Researcher: This site on 30S ribosomal protein S6e, from unclassified Diapherotrites, sets greasy helical side chains among charged loops, so a nanobody must cover hydrophobic surface while accommodating both acids and bases.

The target is: MIVNLANPKTKKTYNVKTEGLVFIGRKLGETVDLNVINLKGEGQITGGSTKTGSPMVPFVTGSIQKKVLLSKGLAFKSRFKGEKKRRTVFGNTINEKVEQVNMKIVKIDHSVNLDELFPQKKKEEKK

The starting nanobody is: DVQLQESGGGLVQAGGSLRLSCAASGSVSSFELMGWWRQAPGKEREFVARIDKFGDIVLADSVKGRFTISIDSAENTLALQMNRLKPEDTAVYYCFAYRQNKYWGQGTQVTVSS

Predicted starting complex, target first:
């Protein structure tokens, strides 16, 4: 599983590889201890997607895939006003089918150096 | 190389209680996560409860307030205490453990009669 960990204060996002099972049963909107990814802090689950690319949505309860009729701004961008599109979505509860989780940092210990722990691929320190 | 053995399943009347146990061939404290899944006939296997190495517990909404998950380090077992059982809880219950690999038990049948 990949955790996309956003820091709202620095506006940087980090890709954290972890075992997805540590998130089993957690829901969209839930704040969790970041010790599950070996960090001192707290993060809120803001989104996610399955291995097949189905986005997690808050209005479907549980860990189920479901085809729903969506309008713009709910896991798709519409091509014109009033467009509705059937999409396969995933419910609000993480299970083993979830491949990516989006989190925002709520609290992080000042001793944690995210740039050192998760170096950016295009970041150059020395030449 | 990890083996999981469930026990404590059976037939119980609605409103009754059962305690499932899962013995592991390795130390239960060595796992990143242990838990319980269940599968009713004609349904997909569903999450019931899990506990991680930090002691964080998560229960499925359908069992909150009725089920309790715990680790007994002295007995080297994972336990699931199931209270106020309903016919909807009828399923095969599987012990699960994760440490580098995923390990499943063979399952124990729980049947709740009305």
């Amino acid at each position: 599983m990949i955790v996309n960990l956003a820091n709202p204060k620095t506006k940087k996002t980090y890709n954290v590889k972890t075992e997805g099972l540590v998130f089993i049963g957690r829901k969209l909107g839930e704040t969790v201890d970041l010790n599950v990814i070996n960090l001192k802090g707290e993060g809120q689950i803001t989104g996610g997607s399955t291995k097949t690319g189905s986005p997690m949505v808050p209005f479907v309860t549980g860990s189920i895939q479901k085809k729903v009729l969506l309008s713009k701004g709910l896991a798709f961008k519409s091509r014109f006003k009033g467009e509705k599109k059937r999409r396969t979505v995933f419910g609000n509860t993480i299970n083993e089918k979830v491949e990516q989780v989006n989190m925002k940092i709520v609290k992080i210990d000042h001793s944690v150096n995210l740039d050192e722990l998760f170096p950016q691929k295009k970041k150059e320190e020395k030449k | 190389d990890v083996q999981l053995q469930e026990s404590g399943g059976g037939l119980v009347q609605a409103g009754g209680s059962l305690r499932l146990s899962c013995a592991a061939s390795g130390s239960v404290s060595s796992f990143e996560l242990m838990g319980w899944w269940r599968q009713a006939p004609g349904k997909e296997r569903e999450f019931v409860a899990r506990i991680d190495k930090f002691g964080d517990i998560v229960l499925a909404d359908s069992v909150k307030g009725r089920f309790t998950i715990s680790i007994d380090s002295a007995e080297n077992t994972l336990a699931l205490q199931m209270n106020r059982l309903k016919p909807e809880d009828t399923a095969v219950y599987y012990c699960f453990a994760y440490r580098q690999n995923k390990y499943w038990g063979q399952g124990t049948q729980v049947t709740v009669s009305s």

Modeller: All structures here, and all effects on binding, are computed rather than measured. Each candidate is compared with the template, the best design so far, and mutations are always in the binder.

Researcher: Glu32 in CDR1 has no stable contact, and Asp52 in CDR2 grazes target Val36. How would Glu32→Leu + Asp52→Glu change engagement?

Modeller: Predicted engagement strengthens, and this becomes the template. Glu52 forms a salt bridge with target Arg26 and rests against Val36, while Leu32 skims the surface. Binder Leu33 and Tyr98 gain contact with target Val22. Glutamate's longer reach may help, though neither mutation is isolated.

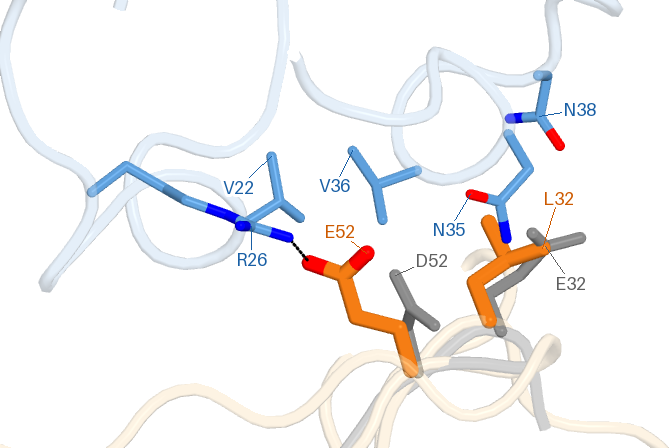
Glu32→Leu + Asp52→Glu is shown near target Arg26 and Val36, with old side chains gray (overlaid on the new pose), new ones orange and target residues blue. Here and below, any dashes link polar atoms that lie close in one sampled model; the description keeps to bonds found in a majority of the models.

Researcher: Phe54 in CDR2 lies against target Asn35. Does Phe54→His make a weaker binder?

Modeller: No, a stronger one is predicted, and His54 is carried forward. It keeps that contact and hydrogen-bonds to target Asp33. Imidazole probably suits this polar patch because it offers a hydrogen-bond donor that phenylalanine's ring lacks.

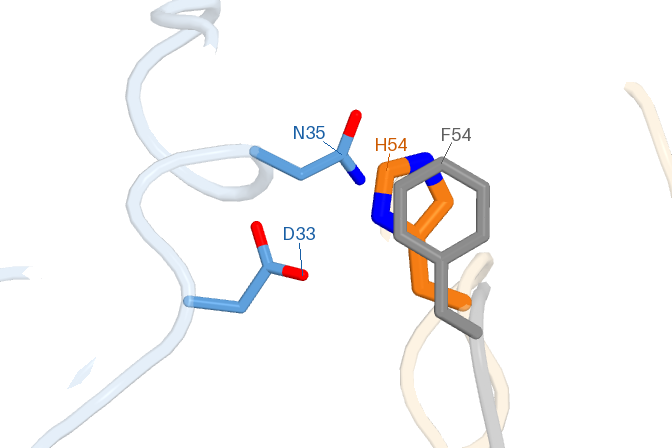
Phe54→His is shown beside target Asp33 and Asn35.

Researcher: Leu32 brushes target Asn35, Val36 and Asn38; Val58 in CDR2 covers target Gly25 and Arg26. If Leu32→Tyr + Val58→Gly were the only difference, would binding remain the same?

Modeller: No, predicted binding drops sharply, with no reliable placement on the target. Tyrosine may crowd the edge, or glycine may sacrifice packing and loosen the backbone.

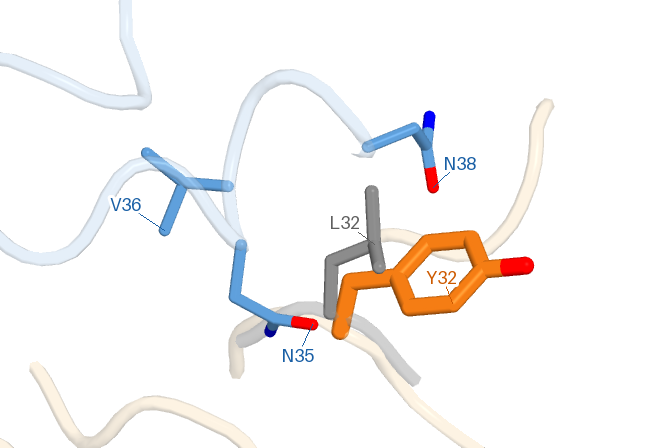
Leu32→Tyr is overlaid on the template's pose near target Asn35, Val36 and Asn38.

Researcher: His54 touches target Asp33 and Asn35, and Asp56 in CDR2 pairs with target Arg26. How would you classify His54→Tyr + Asp56→Glu?

Modeller: As decreased binding, in the prediction. Glu56 keeps the salt bridge, but Tyr54 retains only target Asn35, and binder Lys102 leaves target Leu21. Losing the hydrogen bond to Asp33 is a plausible cause.

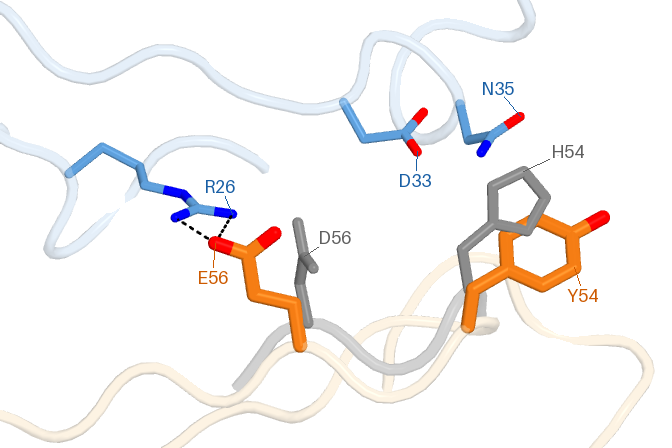
His54→Tyr + Asp56→Glu is shown with target Arg26, Asp33 and Asn35.

Researcher: Arg50 in CDR2 hydrogen-bonds to the backbone of target Val22 and Ile24, despite sitting near Arg26, the target partner of Glu52. Does Arg50→Lys + Glu52→Arg weaken or strengthen binding?

Modeller: It greatly weakens modelled binding, leaving no trustworthy pose. Lysine probably cannot reproduce arginine's forked hydrogen bonding, and Arg52 would face a like charge.

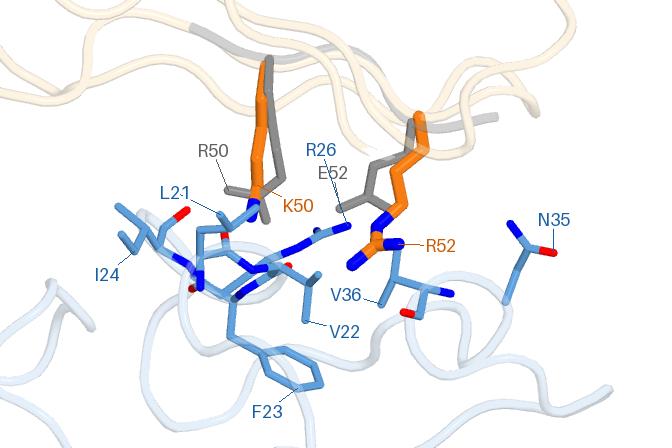
Arg50→Lys + Glu52→Arg is overlaid on the template's pose near target Val22, Ile24 and Arg26.

Researcher: In CDR3, Phe96 leans on target Leu21, and Tyr98 on target Glu19 and Val22. What would Phe96→His + Tyr98→Asn do to engagement?

Modeller: Expected engagement is much weaker, and the complex is uncertain. Smaller, more polar side chains probably cover the hydrophobic helix poorly.

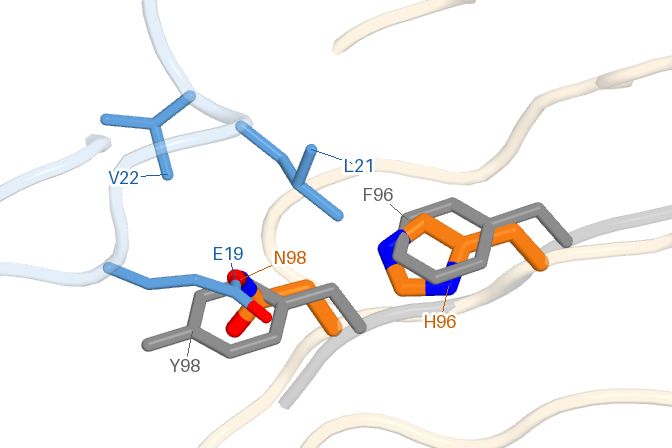
Phe96→His + Tyr98→Asn is shown with target Glu19, Leu21 and Val22.

Researcher: In CDR1, Leu32 skims target Asn35, Val36 and Asn38, while Leu33 presses against target Leu21 and Val22. Does Leu32→Ser + Leu33→Ala make a weaker binder?

Modeller: No, it is predicted to be stronger and becomes the template. Both new residues touch only lightly, but Arg50 adds a hydrogen bond to the backbone of target Leu21, and Lys53 meets target Asn35. Trimming CDR1 may let CDR2 settle closer.

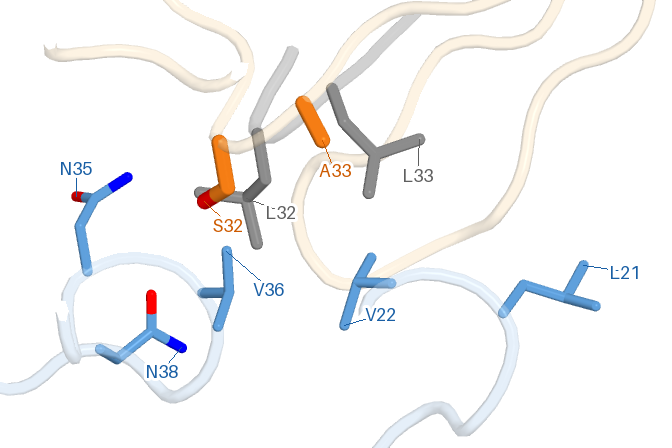
Leu32→Ser + Leu33→Ala is shown near target Leu21, Val22 and Val36.

Researcher: Ser32 grazes target Asn35, Val36 and Asn38, and Asp56 pairs with target Arg26. With only Ser32→Ile + Asp56→Pro changed, would binding hold steady?

Modeller: No, computed binding falls steeply, without a dependable pose. Proline removes the charge and restricts the backbone, which may matter more than isoleucine's bulk.

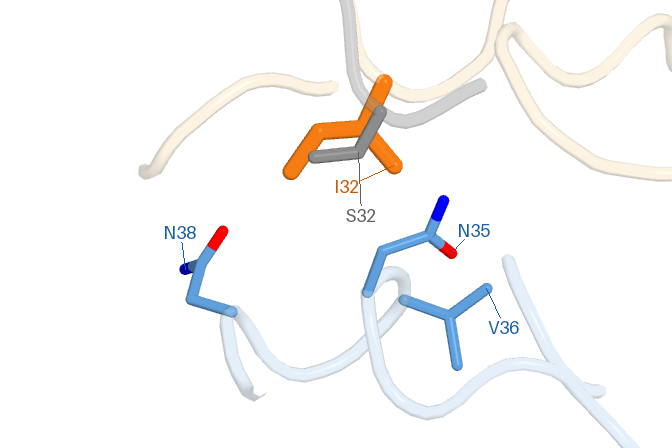
Ser32→Ile is shown beside target Asn35, Val36 and Asn38.

Researcher: Neither Ser29 in CDR1 nor Gln100 in CDR3 touches the target consistently. Is binding increased, decreased or unchanged by Ser29→Asp + Gln100→Asn?

Modeller: About unchanged, as modelled, so the template stays. Asp29 finds no partner, and Asn100 hydrogen-bonds to target Asn38 without evident benefit.

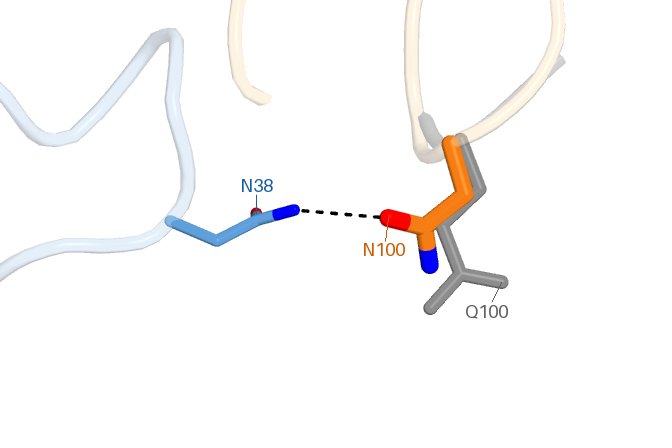
Gln100→Asn is shown with target Asn38.

Researcher: Arg99 in CDR3 also lacks a lasting contact. Does Arg99→Asn weaken or strengthen binding?

Modeller: Neither; predicted binding is roughly steady, and the template keeps arginine. Asn99 is likewise unengaged, suggesting a position outside the interface.

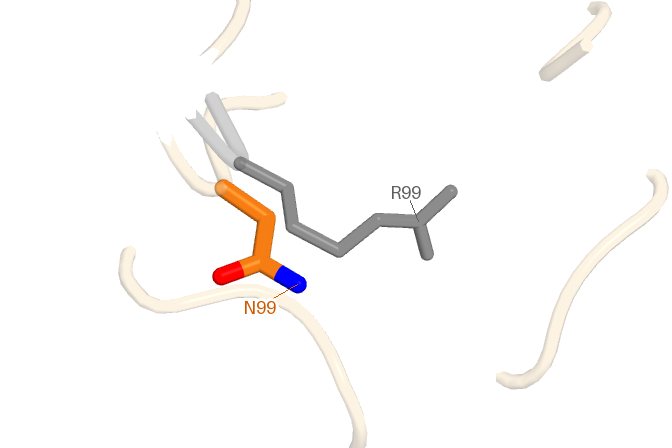
Arg99→Asn is shown with no target residue close enough to draw.

Researcher: Arg50 holds the backbone of target Leu21, Val22 and Ile24, and Tyr98 covers target Glu19 and Val22. How would Arg50→Val + Tyr98→Ser alter engagement?

Modeller: Modelled engagement weakens greatly, and the binder shifts. Val50 touches target Ile24 and Ser98 hydrogen-bonds to the backbone of target Leu21, but His54 loses target Asp33. Valine's side chain cannot hydrogen-bond, so CDR2 may lose its anchor, although the missing aromatic ring could contribute.

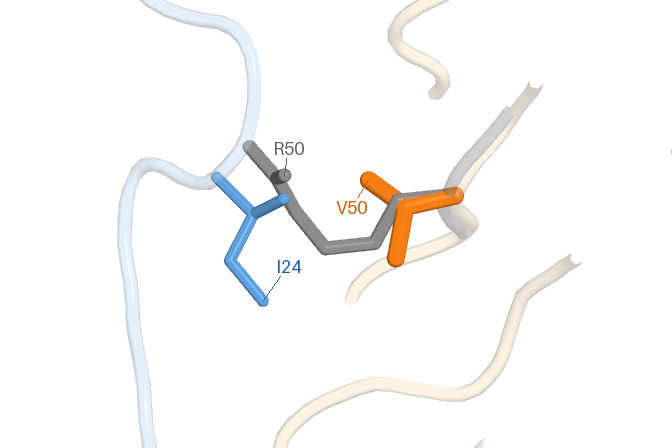
Arg50→Val is shown beside target Ile24, with the template overlaid on the new pose.

Researcher: Gln100 has no regular partner. Does Gln100→Asn alone make a weaker binder?

Modeller: No, expected binding is essentially unchanged, and the mutation is not kept. The hydrogen bond to target Asn38 reappears, perhaps merely replacing one with water.

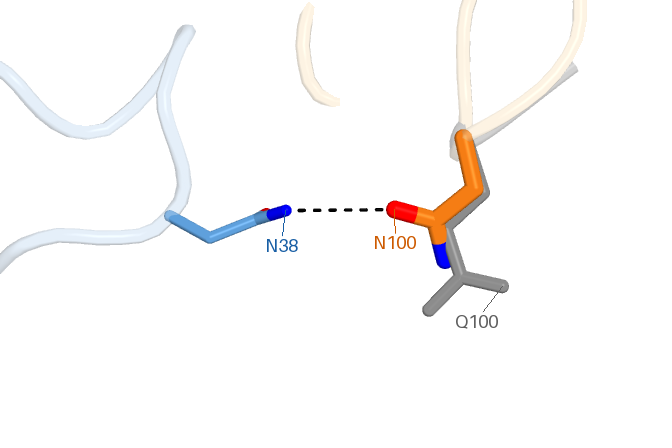
Gln100→Asn is shown next to target Asn38.

Researcher: If Arg99→Asn + Gln100→Asn, both at unengaged positions, were the only difference, would binding remain the same?

Modeller: Yes, approximately, by prediction, so the template stands. Asn100 again reaches target Asn38, while Lys102 loses target Leu21. Neither difference seems decisive.

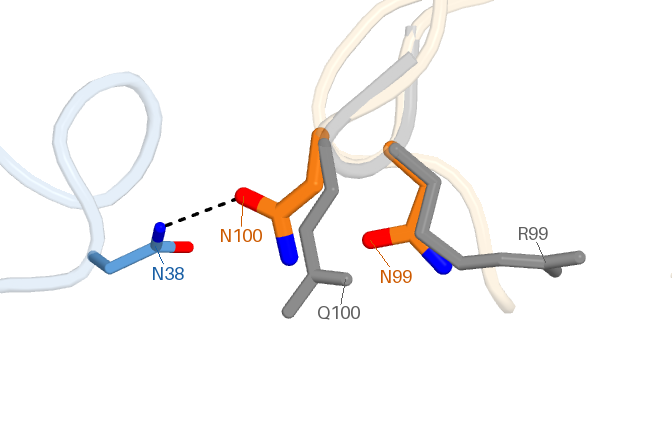
Arg99→Asn + Gln100→Asn is shown with target Asn38.

Researcher: Lys53 in CDR2 rests on target Asn35; Lys102 in CDR3 forms a salt bridge with target Glu19 and touches Leu21. Classify the effect of Lys53→Thr + Lys102→Tyr.

Modeller: A large predicted decrease in binding. Thr53 hydrogen-bonds to target Asn35, and Tyr102 to the backbone of target Leu21 and Val22. However, the salt bridge disappears, Arg50 loses its bond to target Leu21, and binder Glu52 and His54 lose some packing. The new contacts apparently cannot repay those losses.

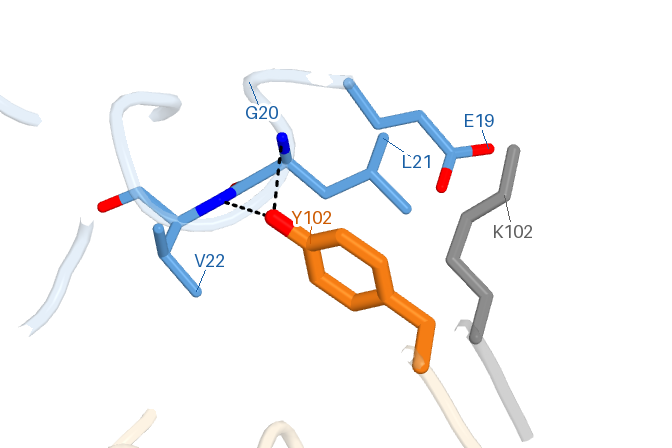
Lys102→Tyr is shown with target Glu19, Gly20, Leu21 and Val22.

Researcher: Asp56 pairs with target Arg26. Does Asp56→Pro by itself weaken or strengthen binding?

Modeller: It severely weakens computed binding, and no credible complex emerges. Proline therefore does harm without isoleucine at binder position 32, though lost charge and loop distortion remain inseparable explanations.

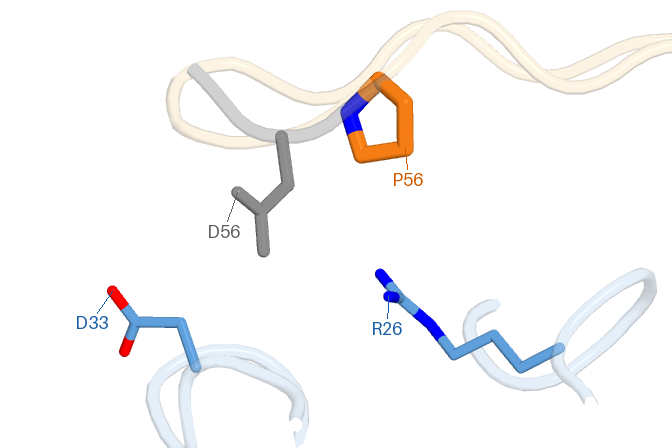
Asp56→Pro is shown near target Arg26 and Asp33.

Researcher: Arg50 grips the target's backbone, and Lys102 pairs with target Glu19. How would Arg50→Asp + Lys102→Tyr change engagement?

Modeller: Predicted engagement is far weaker, with the placement unresolved. Aspartate might attract target Arg26, but it cannot donate hydrogen bonds to backbone carbonyls. That probably compounds the loss of lysine's salt bridge.

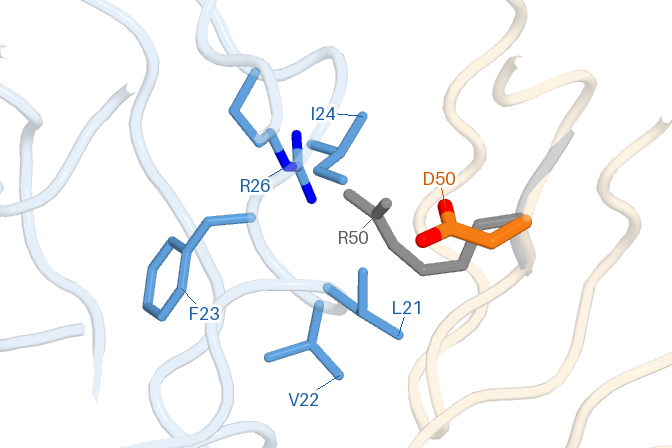
Arg50→Asp is overlaid on the template's pose near target Leu21, Val22, Ile24 and Arg26.

Researcher: Ser32 lightly touches target Asn35, Val36 and Asn38; Glu52 engages target Arg26 and Val36. Does Ser32→Glu + Glu52→Asp make a weaker binder?

Modeller: Yes, this candidate is predicted to be much weaker and has no convincing pose. Both starting residues return: aspartate probably falls short of target Arg26, while Glu32 may bring an unpartnered charge to the edge.

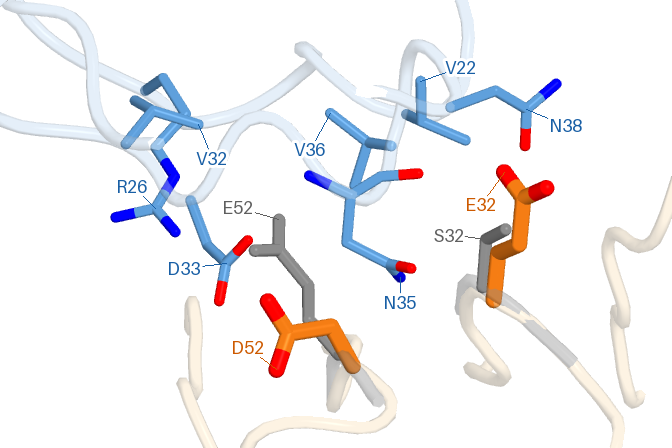
Ser32→Glu + Glu52→Asp is overlaid on the template's pose near target Arg26, Asn35 and Val36.

Researcher: Which design is best overall?

Modeller: The one carrying Glu32→Ser + Leu33→Ala + Asp52→Glu + Phe54→His. It is predicted to bind far better than the start, with a confidently modelled interface.

Its sequence is: DVQLQESGGGLVQAGGSLRLSCAASGSVSSFSAMGWWRQAPGKEREFVARIEKHGDIVLADSVKGRFTISIDSAENTLALQMNRLKPEDTAVYYCFAYRQNKYWGQGTQVTVSS

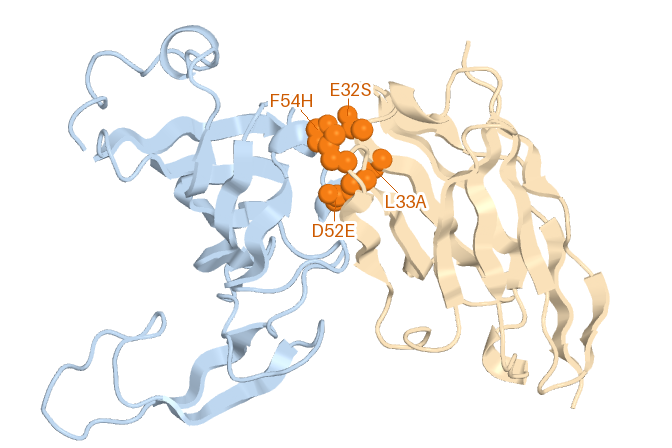
The final complex shows the target in pale blue and the binder in pale orange, with mutated side chains as orange spheres.

Researcher: What does this target want from a binder?

Modeller: The predictions favor a CDR2 with arginine at 50 to donate hydrogen bonds to the target's backbone, glutamate at 52 and aspartate at 56 to pair with target Arg26, and histidine at 54 for target Asp33. In CDR3 they favor aromatics at 96 and 98 over target Leu21 and Val22, and lysine at 102 opposite target Glu19. Binder Phe47 and Val58 cover the target loop from Ile24 to Arg26, and framework Asp61 pairs with target Lys27. Small residues suit binder positions 32 and 33, while the mutations at 29, 99 and 100 matter little.

They disfavor proline at 56 and, less certainly because the mutations come in pairs, replacing Arg50, shortening Glu52 or reversing its charge, stripping the hydrophobic cover at 58, 96 and 98, and trading the Lys102 salt bridge for extra contacts.